Minibinder variants against the PAZ domain of zebrafish Piwi-like protein 1

Target sequence: TVLDFMYSLRQQCGDQRFPEACTKELVGLIILTKYNNKTYRIDDIAWDHTPNNTFKKGDTEISFKNYFKSQYGLDITDGNQVLLVSHVKRLGPSGRPPPGPAMLVPEFCYLTG

Starting binder sequence: GRPLLSRAEIERIAKEAYDERHMGFQAEYLRKNGPGASSDEAMREFDAEMREWYDYLKRNYLQ

Structure prediction before any mutation:
């Protein structure tokens, strides 16, 4: 997984150099998410966001962790991992991508190619 | 023509996109503006853009 790669990189570089190394190694890569089988390009790393962060859903707040459990039946096992950011560009004959970025969970991402 | 989609397929695509981008937009807004920043107006604008995108999807791809 991308998470396994990030752990390995942190062990190689140490905590102080890990953020710069992580950015250099990950930003620009294409990854595949196992929960919806889509590819994304990593455009940024959200260093202060984890699966425990919440967002509004209707009148309630729900965490990324709870969302993945309810929507996909997936348990996030590392609550301390940071999230990845992908900005979707205009795609194909649809002519218009949906607005906003996607936030990705490294535990469910696989390196491609 | 263009490939057409059933209503069920369009609803699945729209729900997945909304959840994904709503979460992403909220997270990025707070990251840029700090925890506790009000996002209400920005979220309303985002919801309006998502509705327009959803209507575009129906107009162009619904069977």
């Amino acid at each position: 997984t991308v998470l396994d790669f990030m752990y390995s990189l942190r062990q190689q570089c140490g905590d102080q150099r890990f953020p710069e190394a992580c950015t250099k190694e990950l930003v620009g890569l294409i990854i595949l998410t196992k929960y919806n089988n889509k590819t994304y390009r990593i455009d940024d790393i959200a260093w202060d966001h984890t699966p425990n962060n919440t967002f509004k859903k209707g009148d309630t707040e729900i965490s990324f962790k709870n969302y993945f459990k309810s929507q996909y039946g997936l348990d996030i096992t590392d609550g301390n991992q940071v999230l990845l950011v992908s900005h979707v560009k205009r795609l194909g004959p649809s002519g218009r991508p949906p607005p906003g970025p996607a936030m990705l969970v490294p535990e469910f991402c696989y390196l491609t190619g | 023509g263009r490939p057409l989609l059933s209503r069920a397929e369009i609803e699945r695509i729209a729900k997945e996109a909304y959840d994904e981008r709503h979460m992403g937009f909220q997270a990025e807004y707070l990251r840029k503006n700090g925890p506790g920043a009000s996002s209400d107006e920005a979220m309303r604008e985002f919801d309006a853009e998502m509705r327009e995108w959803y209507d575009y999807l129906k107009r162009n791809y619904l069977q």

The site on this PAZ domain includes an aromatic patch (Phe55, Phe64, Tyr67), the strand residues Lys38 and Tyr40, and a proline-rich loop spanning Pro93 to Pro101. The 63-residue binder meets all three with helix 1, while helix 2 mainly faces the loop. None of these binders has been made or assayed; structures and binding effects alike are computed. All mutations are in the binder, and each variant is built on and compared with the reference, the best design so far.

The first variant is p.Glu52Thr in helix 2, where the glutamate rests against target Arg96 in a salt bridge. The mutation is likely a wash, and the reference stays. Threonine only grazes target Pro93, so the bridge appears dispensable, or is offset by a new one between binder Asp19 and target Lys57.

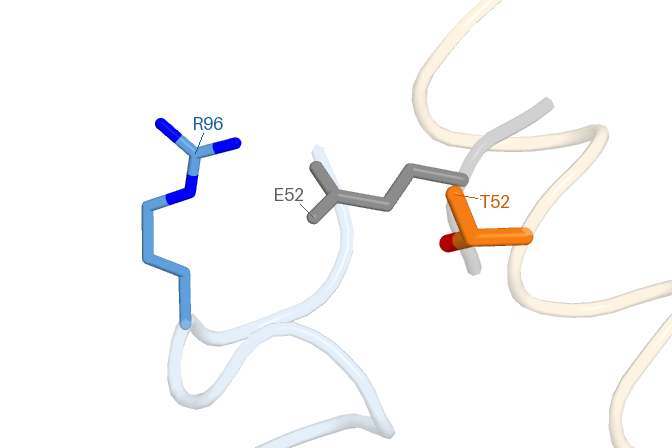
Close-up of p.Glu52Thr near target Arg96, with the old side chain gray, the new one orange and the target blue. Throughout, dashed lines are the polar contacts of just the one model drawn; the text goes by what most predictions agree on, which may be fewer bonds.

In helix 1, p.Leu30Lys replaces a leucine with no lasting target contact. Engagement likely remains steady, and the mutation is not kept. The lysine cannot be placed with confidence.

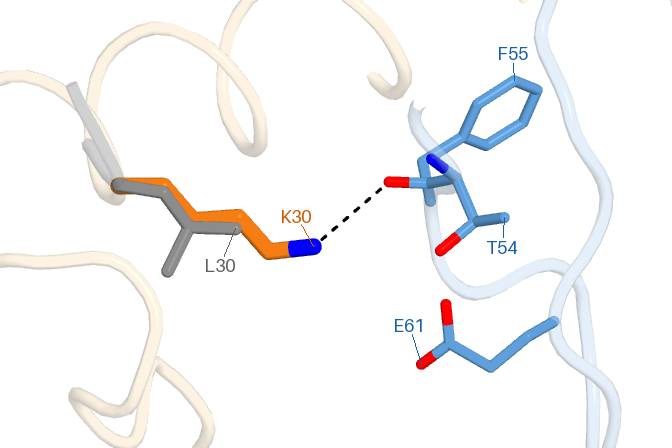
The p.Leu30Lys site with target Thr54, Phe55 and Glu61.

Also in helix 1, p.Ala27Ile enlarges an alanine lying against target His49 and Met103. Binding is expected to increase, and this variant becomes the reference. Isoleucine touches the same residues, while binder Arg31 gains a hydrogen bond to target His49. Any benefit may depend on how the neighbors settle in this particular design, rather than on bulk itself.

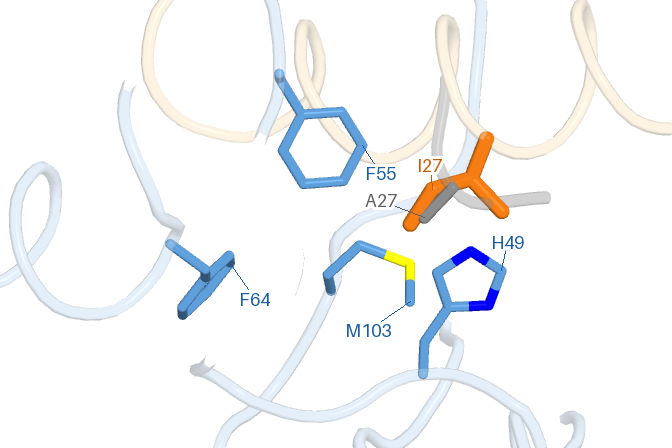
The p.Ala27Ile site with target His49, Phe55, Phe64 and Met103.

In helix 2, p.Ser39Trp replaces a serine touching target Lys56. The change moves predicted binding essentially nowhere and is dropped. Tryptophan spreads over target Phe55, Lys56 and Lys57, but binder Met23 loses touch with that phenylalanine, so one contact may simply replace another.

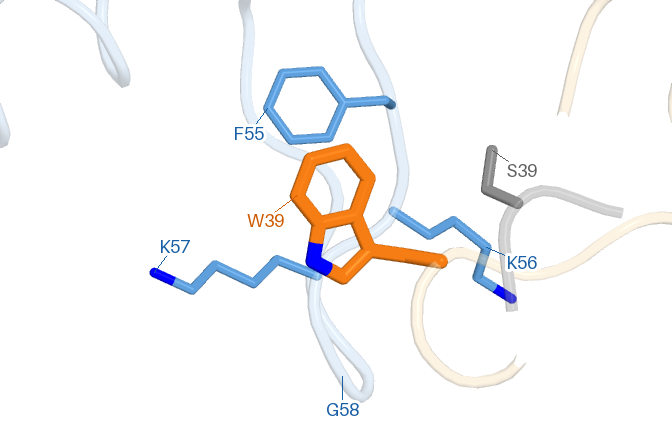
The p.Ser39Trp site with target Phe55, Lys56, Lys57 and Gly58.

The next variant pairs p.His22Gln in helix 1 with p.Lys58Leu in helix 2. The histidine leans on target Tyr67 and hydrogen-bonds to it; the lysine has no stable target partner. Incorporating both is predicted to boost affinity, and both enter the reference. Glutamine keeps the hydrogen bond and reaches target Phe55, while leucine stays off the target. A flexible amide may suit the aromatic patch, but neither mutation can be credited alone.

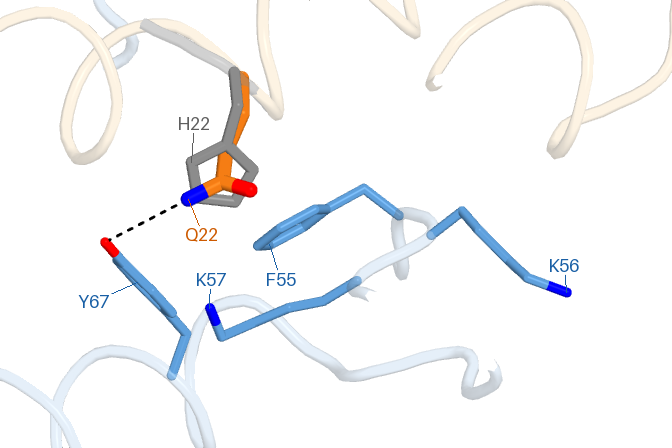
The p.His22Gln site with target Phe55, Lys56, Lys57 and Tyr67.

Another pair is p.Gln22Phe, at that same glutamine, and p.Tyr56Trp in helix 2, where tyrosine lies along target Arg96 and bonds to its backbone. If the binder takes on both, engagement will likely be impaired, so neither is kept. Phenylalanine touches target Phe55 and Tyr67, and tryptophan touches target Ser94 and Arg96. Each position loses its hydrogen bond, which may explain the decline.

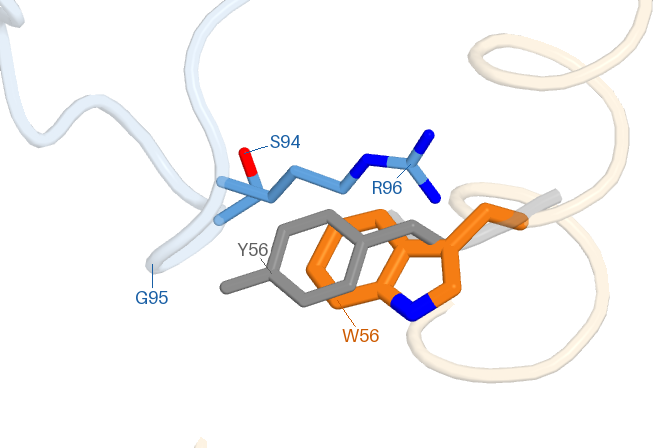
The p.Tyr56Trp site with target Ser94, Gly95 and Arg96.

The mutations p.Leu30Lys and p.Asp55Asn alter residues in helices 1 and 2 that lack persistent target contacts. Together they likely make little difference, and the reference stands. Neither replacement engages the target, which probably explains the indifference.

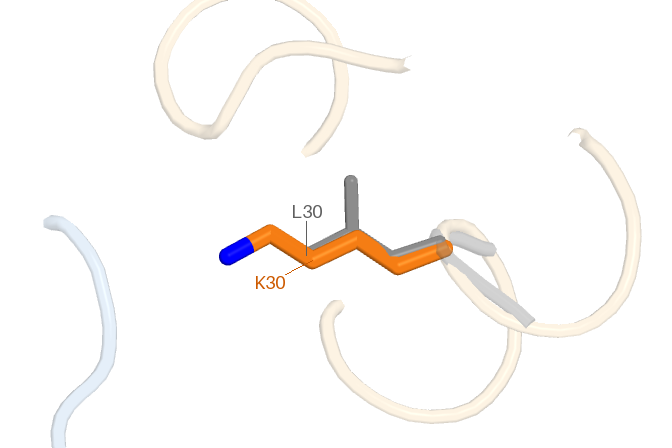
The p.Leu30Lys site, with no target residue close enough to draw.

In the binder's N-terminal loop, p.Arg2Pro and p.Pro3Leu replace residues with no regular hold on the target. Engagement likely intensifies, and the pair joins the reference. Binder Pro2 remains free and Leu3 only brushes target Leu91, while binder Ser39 picks up target Lys56. These small changes do not clearly explain the gain.

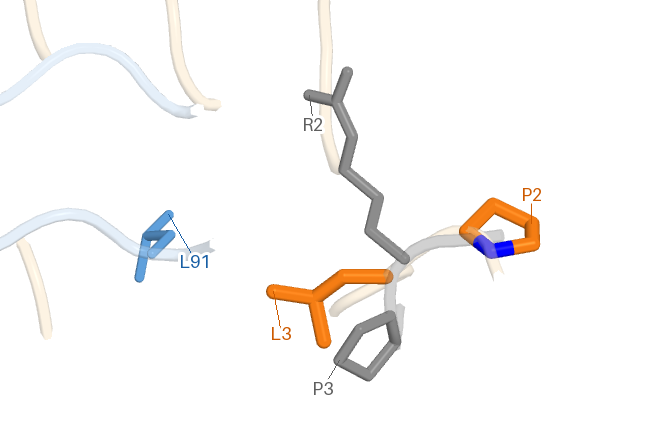
The p.Arg2Pro and p.Pro3Leu sites with target Leu91.

Back in helix 1, p.Gln22Lys replaces the glutamine at target Phe55 and Tyr67, and p.Ile27Leu replaces the isoleucine at target His49. Binding is expected to fall far below the reference, and the pair is discarded. Lysine touches target Tyr67 without the hydrogen bond, and leucine reaches target His49, Phe55 and Met103. The lost bond, added positive charge near target Lys57, or leucine's different branching could each contribute.

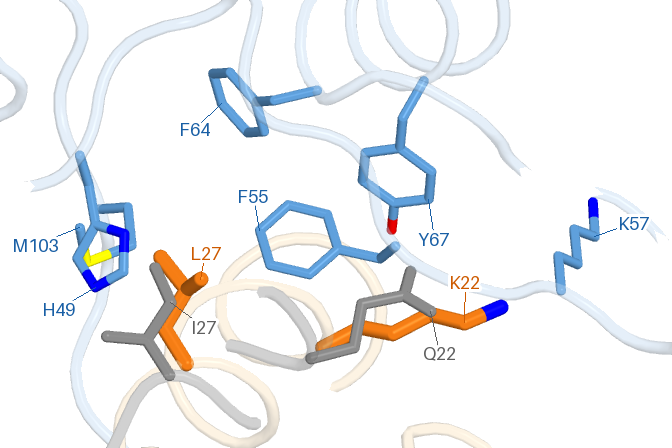
The p.Gln22Lys and p.Ile27Leu sites with target His49, Phe55, Lys57, Phe64, Tyr67 and Met103.

Earlier in that helix, p.Ile13Val shortens a residue touching target Leu91, and p.Asp19Tyr replaces one that hydrogen-bonds to target Gln71 and, through its backbone, target Tyr67. Predicted binding basically stays put, as does the reference. Valine only skims its partner, while tyrosine keeps both bonds and adds packing against target Gln71. The small loss and gain may cancel.

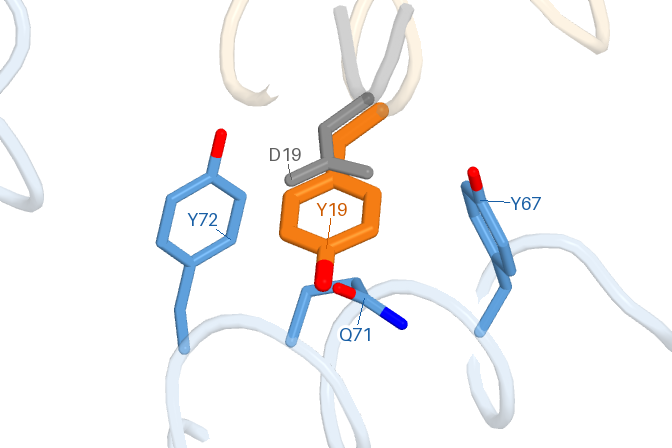
The p.Asp19Tyr site with target Tyr67, Gln71 and Tyr72.

The variant combining p.Ile27Ala and p.Tyr56Trp changes residues that meet target His49 and Arg96, respectively. Incorporating them is predicted to leave affinity about the same, and they are not retained. Alanine still reaches target His49, and tryptophan covers target Gly95 and Arg96 without the backbone bond. This tolerance hints that p.Gln22Phe was the costlier part of the earlier tryptophan variant.

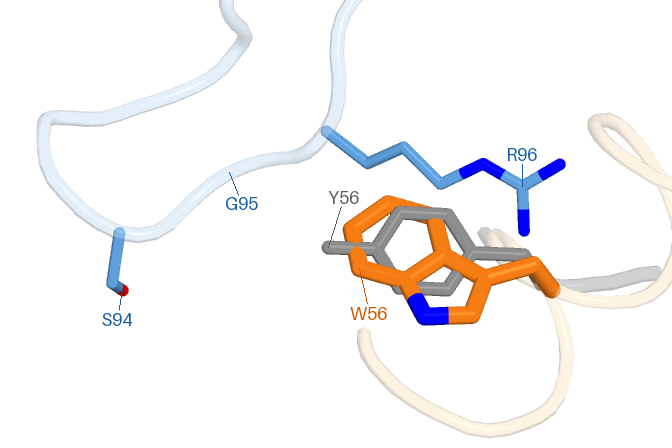
The p.Tyr56Trp site beside target Ser94, Gly95 and Arg96.

On its own, p.Ile27Ala trims the isoleucine resting on target His49. With this change, engagement will likely be preserved, and the reference keeps isoleucine. Alanine makes only a glancing contact there, while binder Met23 gains target Met103. Isoleucine's earlier advantage thus seems to depend on the surrounding sequence.

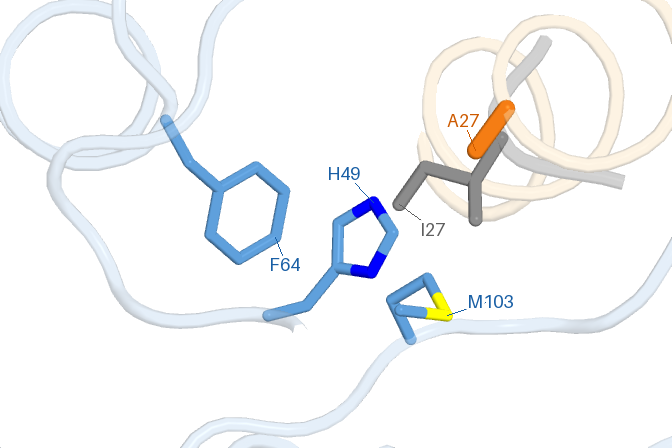
The p.Ile27Ala site with target His49, Phe64 and Met103.

Late in helix 1, p.Leu30Lys and p.Asn33His replace residues without settled target contacts. The pair is likely a wash and is left out. Neither new side chain finds a partner, suggesting that these positions lie outside the interface.

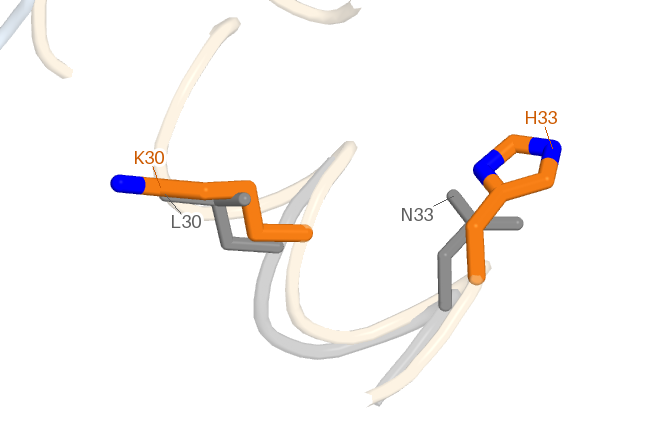
The p.Leu30Lys and p.Asn33His sites, with no target residue near enough to show.

Next, p.Asp19Tyr, at the aspartate bonded to target Tyr67 and Gln71, accompanies p.Met50Leu, at a helix 2 methionine touching target Pro99. Engagement likely fades, so the reference holds. Leucine retains the proline contact. Tyrosine bonds to and lies against target Gln71, but binder positions 19 and 22 both lose hydrogen bonds to target Tyr67. Since this tyrosine is tolerated alongside p.Ile13Val, the cost may come from leucine or from the combination.

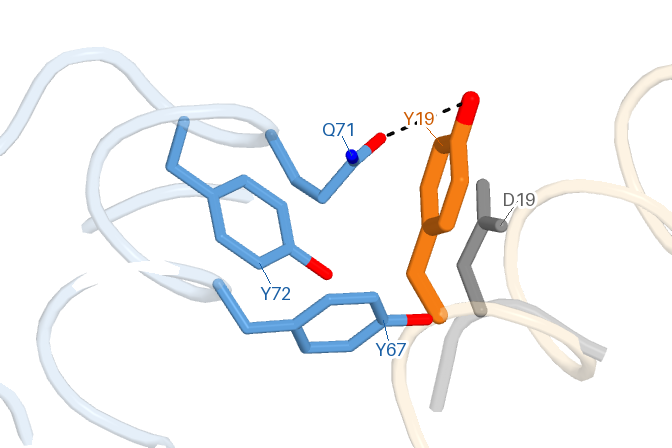
The p.Asp19Tyr site beside target Tyr67, Gln71 and Tyr72.

Another variant combines p.Arg21Trp in helix 1 with p.Glu52Asp. The arginine hydrogen-bonds to the backbones of target His87 and Gly100 and lies against target Pro98 and Pro101; the glutamate pairs with target Arg96. Binding is expected to decrease sharply, and neither mutation is kept. Aspartate preserves the salt bridge, whereas tryptophan covers target Pro98 through Ala102 but makes neither backbone bond. Losing arginine's hydrogen-bond donors is the more plausible cause, though it is not isolated.

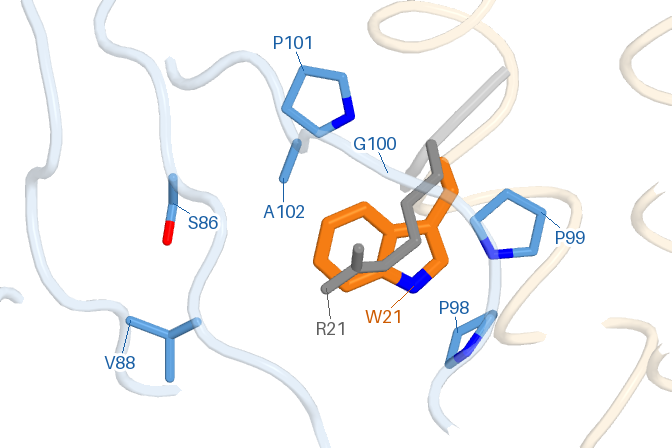
The p.Arg21Trp site with target Ser86, Val88 and Pro98 through Ala102.

The best design overall carries p.Arg2Pro, p.Pro3Leu, p.His22Gln, p.Ala27Ile and p.Lys58Leu. It is predicted to bind far better than the start, with moderate confidence in the modelled interface.

Final binder sequence: GPLLLSRAEIERIAKEAYDERQMGFQIEYLRKNGPGASSDEAMREFDAEMREWYDYLLRNYLQ

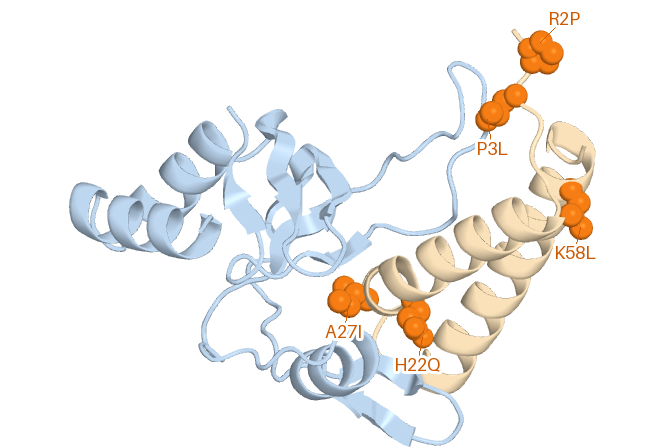
The whole final complex, with the target pale blue, the binder pale orange and side chains that differ from the start as orange spheres.

Against this target, the predictions favor side chains that combine packing with hydrogen bonding: binder Arg21 at the backbone of the proline-rich loop, and binder Gln22 at target Phe55 and Tyr67. The model also places hydrophobic binder Met23 on the aromatic patch, binder Phe25, Phe46, Met50 and Trp53 on the prolines, and acidic binder Glu16, Glu20 and Asp40 at target lysines, although none of these is varied alone. Binder position 27 accepts alanine or isoleucine, while the changes tried at 30, 33, 39 and 55 offer no predicted gain. The predictions disfavor trading the polar bonds at binder positions 21 and 22 for aromatic bulk, and the variants containing Lys22 with Leu27, or Tyr19 with Leu50, also fare worse. All of these warnings rest on paired mutations.